Mutating an antibody Fv against a Mesorhizobium DUF6894 protein

A glutamate juts from a helix face otherwise rich in alanine, placing a negative charge amid small nonpolar side chains. It marks the site on the target, a DUF6894 domain-containing protein from Mesorhizobium.

Target sequence: MALYYFDVRDNDRLFPDDEGTRLAGGLNAARAEAFAALADYVREIAPPDRRCCLAIEVRDEHSQPILKATMTFEFELIGRQI

Starting antibody Fv: VH: QVQLQESGPGLVKPSETLSLTCTVSGFSISDFSQHWVRQAPGKGLEWLGVIRRSGSTEYNTPFTSRLTISVDTSKNQFSLKLSSVTAADTAVYYCARYKFGAFDHWGQGTLVTVSS VL: EIVLTQSPDFQSVTPKEKVTITCRASQSSFFFYHWYQQKPDQSPKLLIKHAFILHSGIPSRFSGSGSGTDFTLTINSLEAEDAATYYCQQAVSYDVTFGQGTKLEIK

Modelled complex:
């Protein structure tokens, strides 16, 4: 069991995780948790009209960054646009 | 310490509105989506619905016409109203904290009996 | 709607045995499957999240595995206190569902 913190970054805004999560399974578990956190927060935000960037920035129990999971949503007009 | 506690009347007459409140401590409800789950006596768990941090709601299909979930962030509380109840709505009602897809903390549950 | 079907519905077991409970989903939800234990007259308690991650405070005799549509909860050396009903759960989008439950009793 190790303690990890899953901060949410919504473009330029950072929302720190004060509680943390204890996980068995080390980095593999931290990756799965970060992915689940990302999926959870994507569903909570309104669909963007343009590019958006949402990330989960994972810190270990010593507050050292160890992992970042990022989702970028981009709109691209296709066809005869000028 | 994360805690959730359901409260409200334990007895409701048929056709009336069931009304419950979940009081939360140890975290801010503005940081999580708020869920209700119920369990009829001797039966399995049934998800009722959610109110999200955005204020949007999603209700399980059988309840879409009768269920209202609301929040009061100033009191760190959220509520459930289920209208036009019948005996089939007799159950233990739980509020639960949803974190990354899983319910990591549950209230103790409150039994609501619908009886004429 | 994603239907979760647990197997078996009921099992009578002897202490120290290995117990396996399965959960089959009608559609894939990645690894967004979770397991709960519920003892009589108690609230459900989270055991395993994301198919394989042991929740804090849960004994190491519990483990989870699986992918796609088939998921397994394993109790490697059953203890008397493990007599309970076990539920799987998924949450993809707006479709939170629970399995019907598996009741374990001590022989």
């Amino acid at each position: 069991m190790a303690l990890y913190y899953f901060d949410v970054r919504d473009n330029d805004r950072l929302f720190p995780d004060d509680e943390g999560t204890r996980l068995a399974g080390g980095l593999n578990a931290a990756r799965a948790e970060a992915f689940a956190a990302l999926a959870d927060y994507v569903r909570e935000i309104a669909p963007p009209d343009r590019r958006c960037c949402l990330a989960i920035e994972v810190r270990d129990e010593h507050s050292q960054p160890i992992l970042k999971a990022t989702m970028t949503f981009e709109f691209e007009l296709i066809g005869r646009q000028i | 310490q994360v805690q959730l506690q359901e409260s409200g009347p334990g007895l409701v007459k048929p056709s009336e509105t069931l009304s419950l409140t979940c009081t939360v401590s140890g975290f801010s409800i503005s940081d999580f989506s708020q869920h209700w789950v119920r369990q009829a006596p001797g039966k399995g768990l049934e998800w009722l619905g959610v109110i999200r941090r955005s204020g949007s709601t999603e209700y399980n299909t059988p309840f879409t016409s009768r269920l209202t979930i609301s929040v009061d962030t100033s009191k760190n509380q959220f509520s459930l109203k289920l209208s036009s109840v019948t005996a089939a709505d007799t159950a233990v009602y739980y509020c639960a904290r949803y974190k990354f897809g899983a319910f990591d903390h549950w209230g103790q549950g409150t039994l609501v009996t619908v009886s004429s | 709607e994603i239907v979760l079907t647990q197997s078996p519905d009921f099992q009578s077991v002897t202490p120290k045995e290995k117990v396996t409970i399965t959960c089959r989903a009608s559609q894939s939800s990645f690894f967004f499957y979770h397991w709960y234990q519920q003892k009589p007259d108690q609230s459900p308690k989270l055991l395993i999240k994301h198919a394989f991650i042991l929740h804090s405070g849960i004994p190491s005799r519990f483990s989870g595995s699986g992918s796609g549509t088939d998921f397994t909860l394993t109790i490697n050396s059953l203890e008397a206190e493990d007599a309970a009903t076990y539920y799987c759960q998924q949450a993809v989008s707006y479709d939170v569902t629970f399995g019907q439950g598996t009741k374990l009793e001590i022989k």

Every complex described here was modeled, and every binding outcome is a prediction drawn from those models rather than a measurement. Numbering runs sequentially along each chain, not by an antibody scheme. Each design was made from, and compared with, the best one so far, the incumbent.

The first design carried light-chain Lys49→Tyr, at a framework position that formed a salt bridge with that glutamate, target Glu33. Predicted affinity was lower. The variant could not be placed reliably on the target, but a neutral ring cannot replace a charge pair, which probably accounted for the loss.

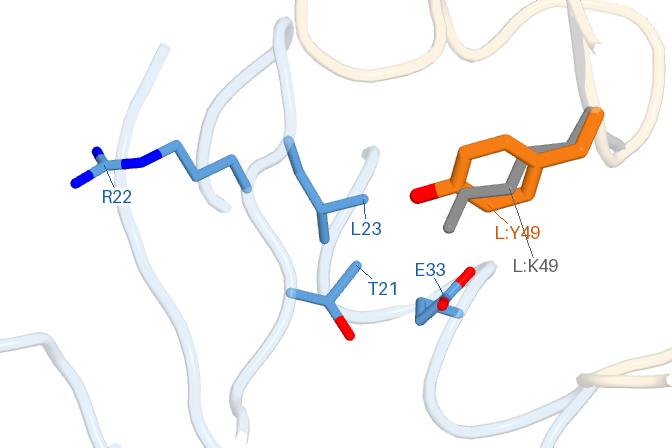
Light-chain Lys49→Tyr laid onto the earlier pose near target Thr21, Leu23 and Glu33, with the old side chain gray, the new one orange and target residues blue. These views use one predicted model apiece and draw its polar contacts as dashes; the text follows the consensus of the predictions, so the two can differ.

Light-chain Phe31→Leu changed a CDR-L1 ring that rested against target Ala32 and Phe35. The calculation disfavored it. No dependable pose emerged, so a poor fit of branched leucine against this patch is only a guess.

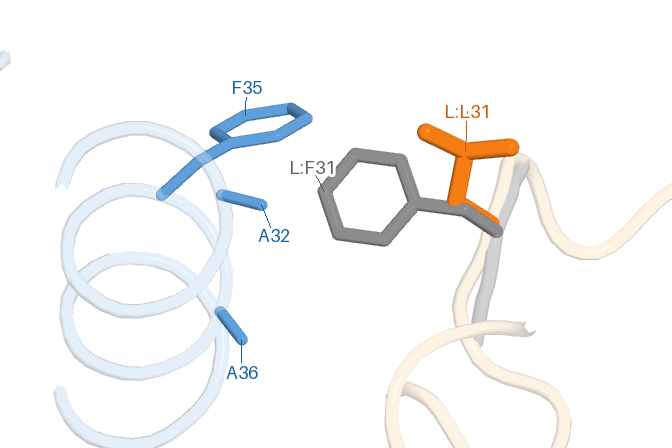
Light-chain Phe31→Leu laid onto the earlier pose, with target Ala32, Phe35 and Ala36.

Heavy-chain Gly101→Leu added a side chain in CDR-H3, where glycine had made no consistent target contact. The mutation was predicted to stabilize the complex greatly, and this design became the incumbent. Leucine packed against target Ala36, Ala39 and Asp40, probably filling the space above the short alanines and burying nonpolar surface.

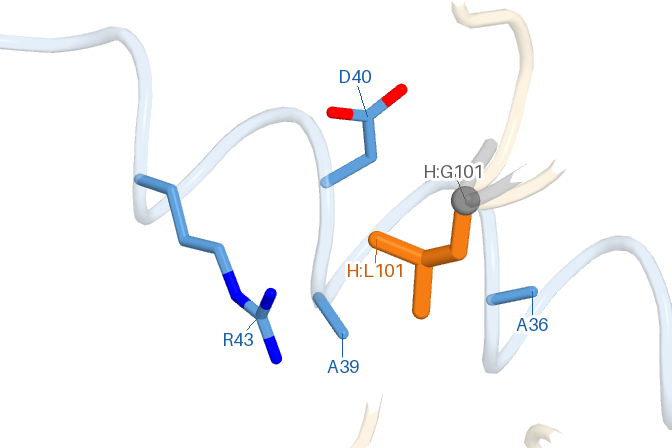
Heavy-chain Gly101→Leu with target Ala36, Ala39, Asp40 and Arg43.

Next came light-chain Ala91→Ser in CDR-L3, where the incumbent had a backbone hydrogen bond to target Arg43. Predicted affinity was essentially unchanged, and alanine stayed. Serine kept the bond, as expected of a backbone interaction, while heavy-chain Arg53 lost its packing against target Tyr41 at no evident cost.

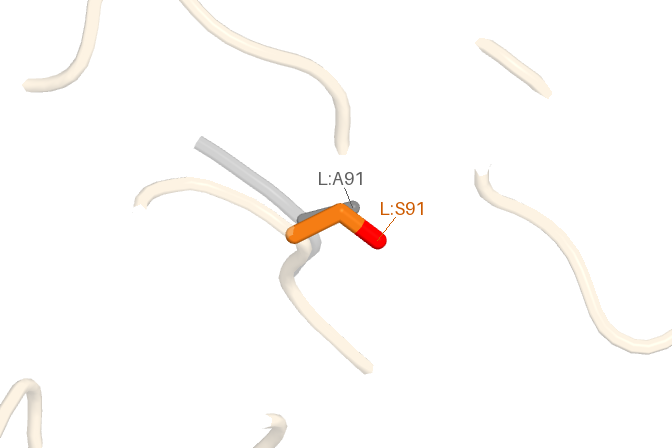
Light-chain Ala91→Ser, with no target residue near enough to draw.

Light-chain Lys49→Tyr was then made in the presence of heavy-chain Leu101, again replacing the lysine paired with target Glu33. The calculation strongly disfavored it. The model gave no trustworthy pose, but a loss in both backgrounds suggested that the salt bridge mattered, or that tyrosine was too bulky here.

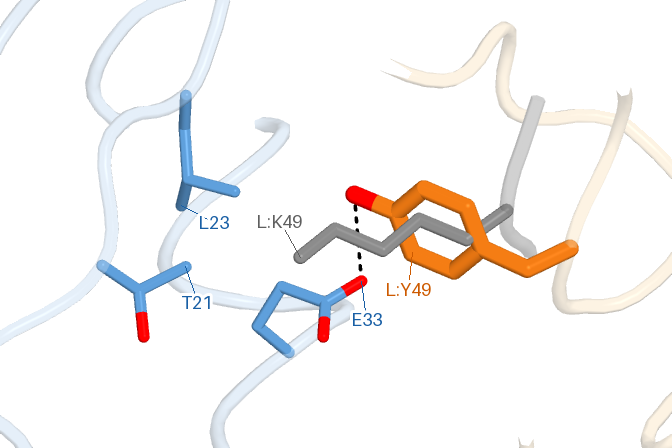
Light-chain Lys49→Tyr with target Thr21, Leu23 and Glu33.

Light-chain His50→Arg replaced a CDR-L2 histidine that hydrogen-bonded to target Glu33 and lay against both it and Ala36. Predicted affinity was far lower, and the binding geometry was left uncertain. Although arginine's charge would seem to suit a glutamate, its long side chain probably could not reproduce the compact ring's fit against the helix.

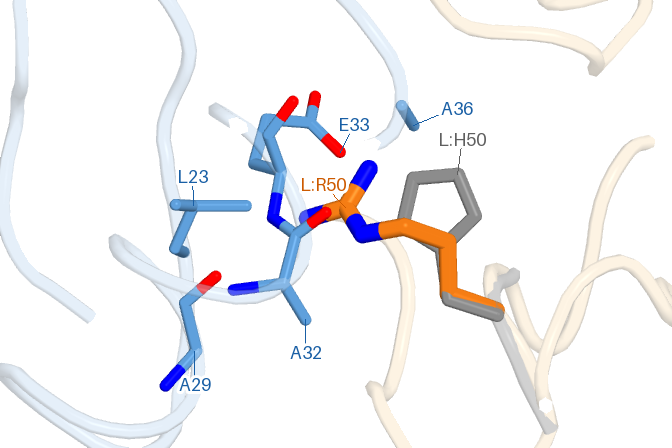
Light-chain His50→Arg laid onto the earlier pose, with target Ala32, Glu33 and Ala36.

Heavy-chain Leu101→Phe put an aromatic ring where leucine contacted target Ala36, Ala39 and Asp40. This was predicted to destabilize the complex severely. The Fv adopted a different pose, in which phenylalanine only grazed target Pro16 and Asp17. The rigid ring was likely too large for the space leucine had occupied.

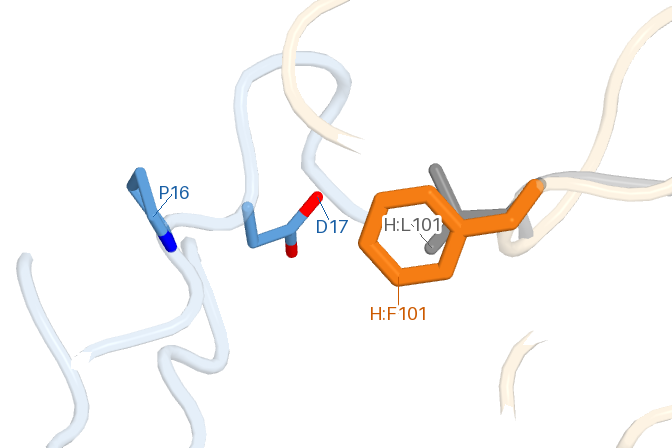
Heavy-chain Leu101→Phe with target Pro16 and Asp17, the old binder laid onto the new pose.

At the base of CDR-H3, heavy-chain Arg97→Asn changed a residue that was salt-bridged to target Glu19. The design was heavily disfavored by the calculation. Asparagine made no lasting target contact, and heavy-chain Lys99 lost both its own bridge to Glu19 and its hydrogen bond to the backbone of target Gly20. Heavy-chain Asp104 no longer sat near the like charge of Glu19, but any relief was evidently too small. The arginine may have anchored this whole polar cluster.

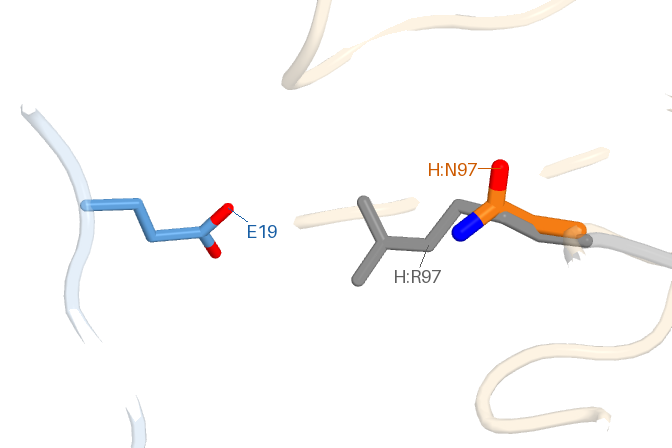
Heavy-chain Arg97→Asn with target Glu19.

Light-chain Asp95→Pro altered a CDR-L3 residue with no persistent contact to the target. The calculation was indifferent, so the incumbent stood. Proline did not engage the target either, and the loop apparently tolerated both the lost charge and the stiffer backbone.

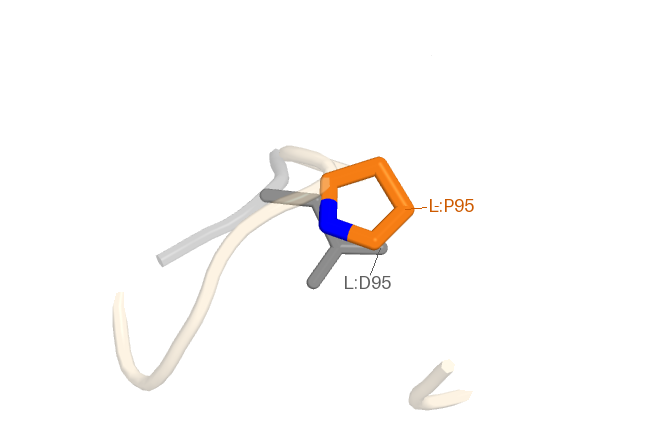
Light-chain Asp95→Pro, with no target residue within drawing distance.

Heavy-chain Leu101→Met exchanged the branched side chain lying on target Ala36, Ala39 and Asp40 for a linear one. Predicted affinity was lower. Methionine touched the same residues, and heavy-chain Tyr98 even gained packing against target Asp40, so the contacts did not explain the result. Ordering the more flexible side chain may have cost more.

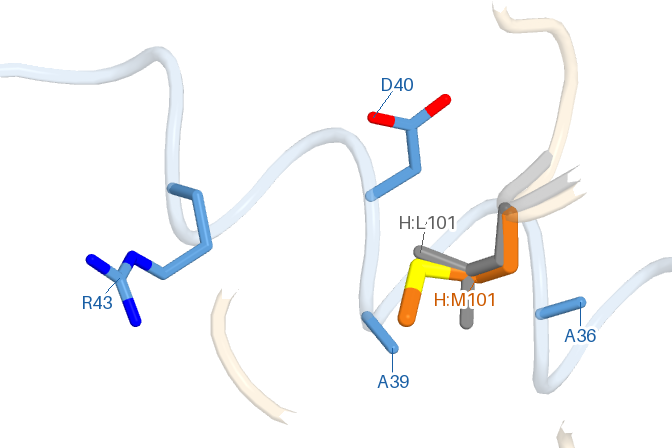
Heavy-chain Leu101→Met with target Ala36, Ala39, Asp40 and Arg43.

In CDR-L2, light-chain Ser56→His replaced a serine that only brushed target Met1 and Arg22. Predicted stability stayed about level, and the mutation was not kept. Histidine did settle against Arg22, but a contact at the rim of the interface probably buried too little to matter.

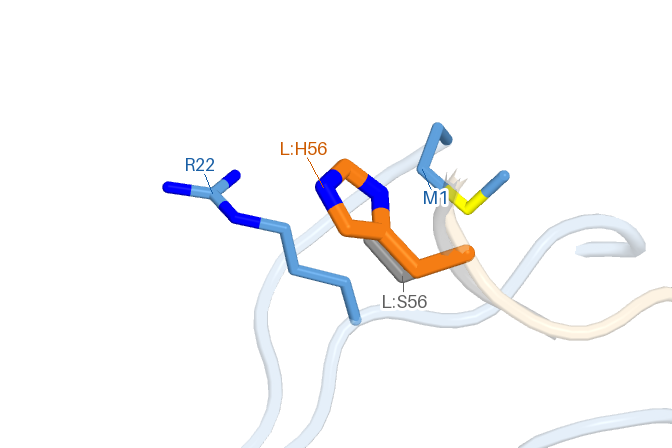
Light-chain Ser56→His with target Met1 and Arg22.

Heavy-chain Phe100→His changed a CDR-H3 residue that sat among target Phe6, Glu33, Ala36 and Ala37 and made a backbone hydrogen bond to target Asp40. The calculation favored this design, making it the incumbent. Histidine preserved those contacts and added a hydrogen bond to Glu33. A ring with polar nitrogens likely suited a mostly nonpolar hollow with a carboxylate in its wall.

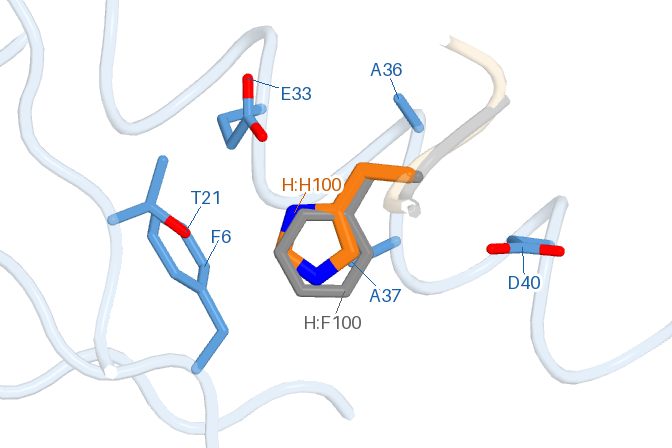
Heavy-chain Phe100→His with target Phe6, Glu33, Ala36, Ala37 and Asp40.

Heavy-chain Arg52→Leu replaced a CDR-H2 arginine that leaned on target Glu44. Predicted affinity hardly moved, and arginine was retained. Leucine also packed against Glu44, and heavy-chain Ser54 gained a backbone hydrogen bond to it, while light-chain Ala91, Val92 and Ser93 lost theirs to target Arg43. These changes may have roughly cancelled.

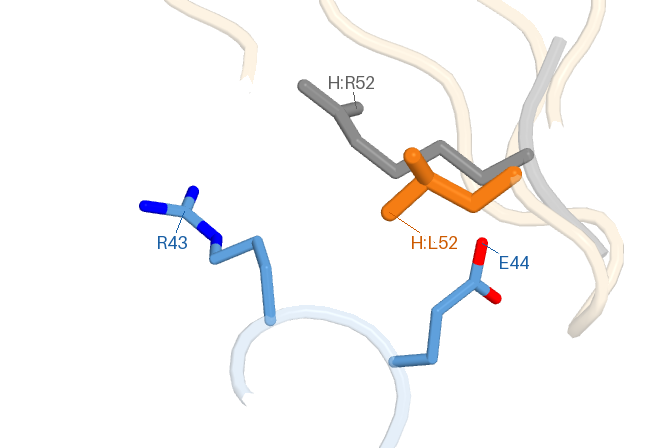
Heavy-chain Arg52→Leu with target Arg43 and Glu44.

Light-chain Phe30→Tyr added a hydroxyl to a CDR-L1 ring in contact with target Phe35. It was neither favored nor disfavored by the calculation, and the incumbent remained. Tyrosine made the same contact, suggesting that the hydroxyl contributed little.

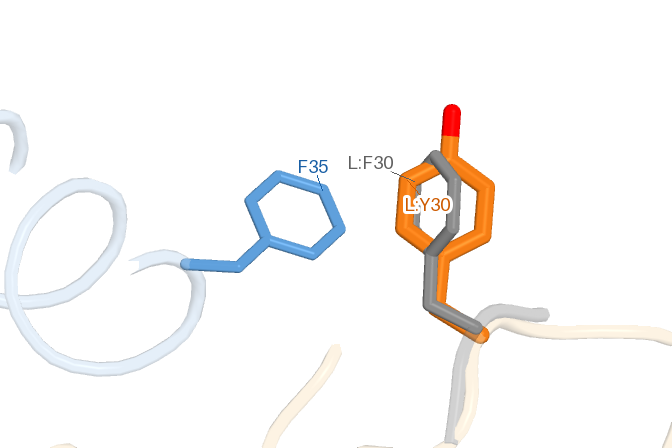
Light-chain Phe30→Tyr with target Phe35.

Light-chain Phe31→Met replaced the ring lying against target Ala32 and Phe35. Predicted affinity was about the same, and phenylalanine stayed. Methionine held no steady contact, so lost ring packing alone could not explain the earlier result with leucine. Side-chain shape or the changed heavy chain may have made the difference.

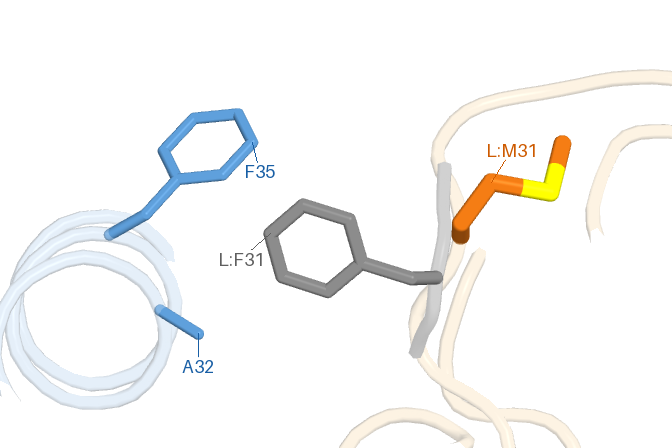
Light-chain Phe31→Met with target Ala32 and Phe35.

The best design overall carried heavy-chain Phe100→His/Gly101→Leu with the original light chain. Its predicted affinity was far higher than that of the starting Fv, and its interface was modeled with moderate confidence.

Final sequence: VH: QVQLQESGPGLVKPSETLSLTCTVSGFSISDFSQHWVRQAPGKGLEWLGVIRRSGSTEYNTPFTSRLTISVDTSKNQFSLKLSSVTAADTAVYYCARYKHLAFDHWGQGTLVTVSS VL: EIVLTQSPDFQSVTPKEKVTITCRASQSSFFFYHWYQQKPDQSPKLLIKHAFILHSGIPSRFSGSGSGTDFTLTINSLEAEDAATYYCQQAVSYDVTFGQGTKLEIK

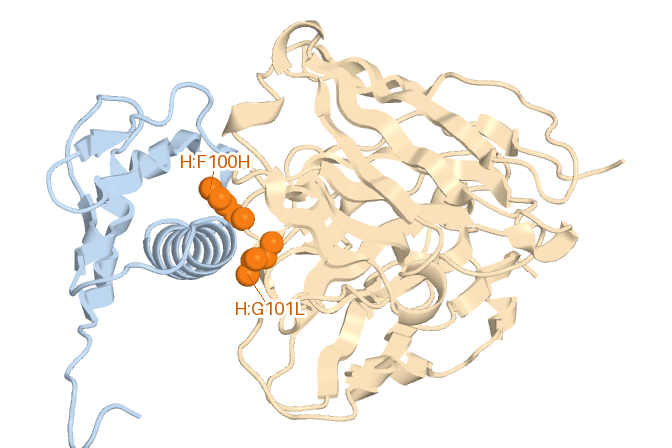
The whole final complex, with the target pale blue, the binder pale orange and the side chains of heavy-chain His100 and Leu101 as orange spheres.

For this target, the predictions favored a binder that covers the alanine-rich helix closely while satisfying the nearby glutamates. Heavy-chain position 101 did best with a medium, branched hydrophobic side chain, leucine, against target Ala36 and Asp40. Heavy-chain position 100 preferred histidine, which could both pack and hydrogen-bond to target Glu33. The calculations also favored keeping light-chain Lys49 and His50 on that glutamate, and the positive charge of heavy-chain Arg97 beside Lys99 on target Glu19. The CDR-L1 rings around target Phe35 allowed some variation, and mutations at the rim brought no predicted gain. The changes to avoid were glycine, methionine or especially phenylalanine at heavy-chain 101, arginine at light-chain 50, leucine at light-chain 31, and removing the salt bridge to target Glu19 or Glu33.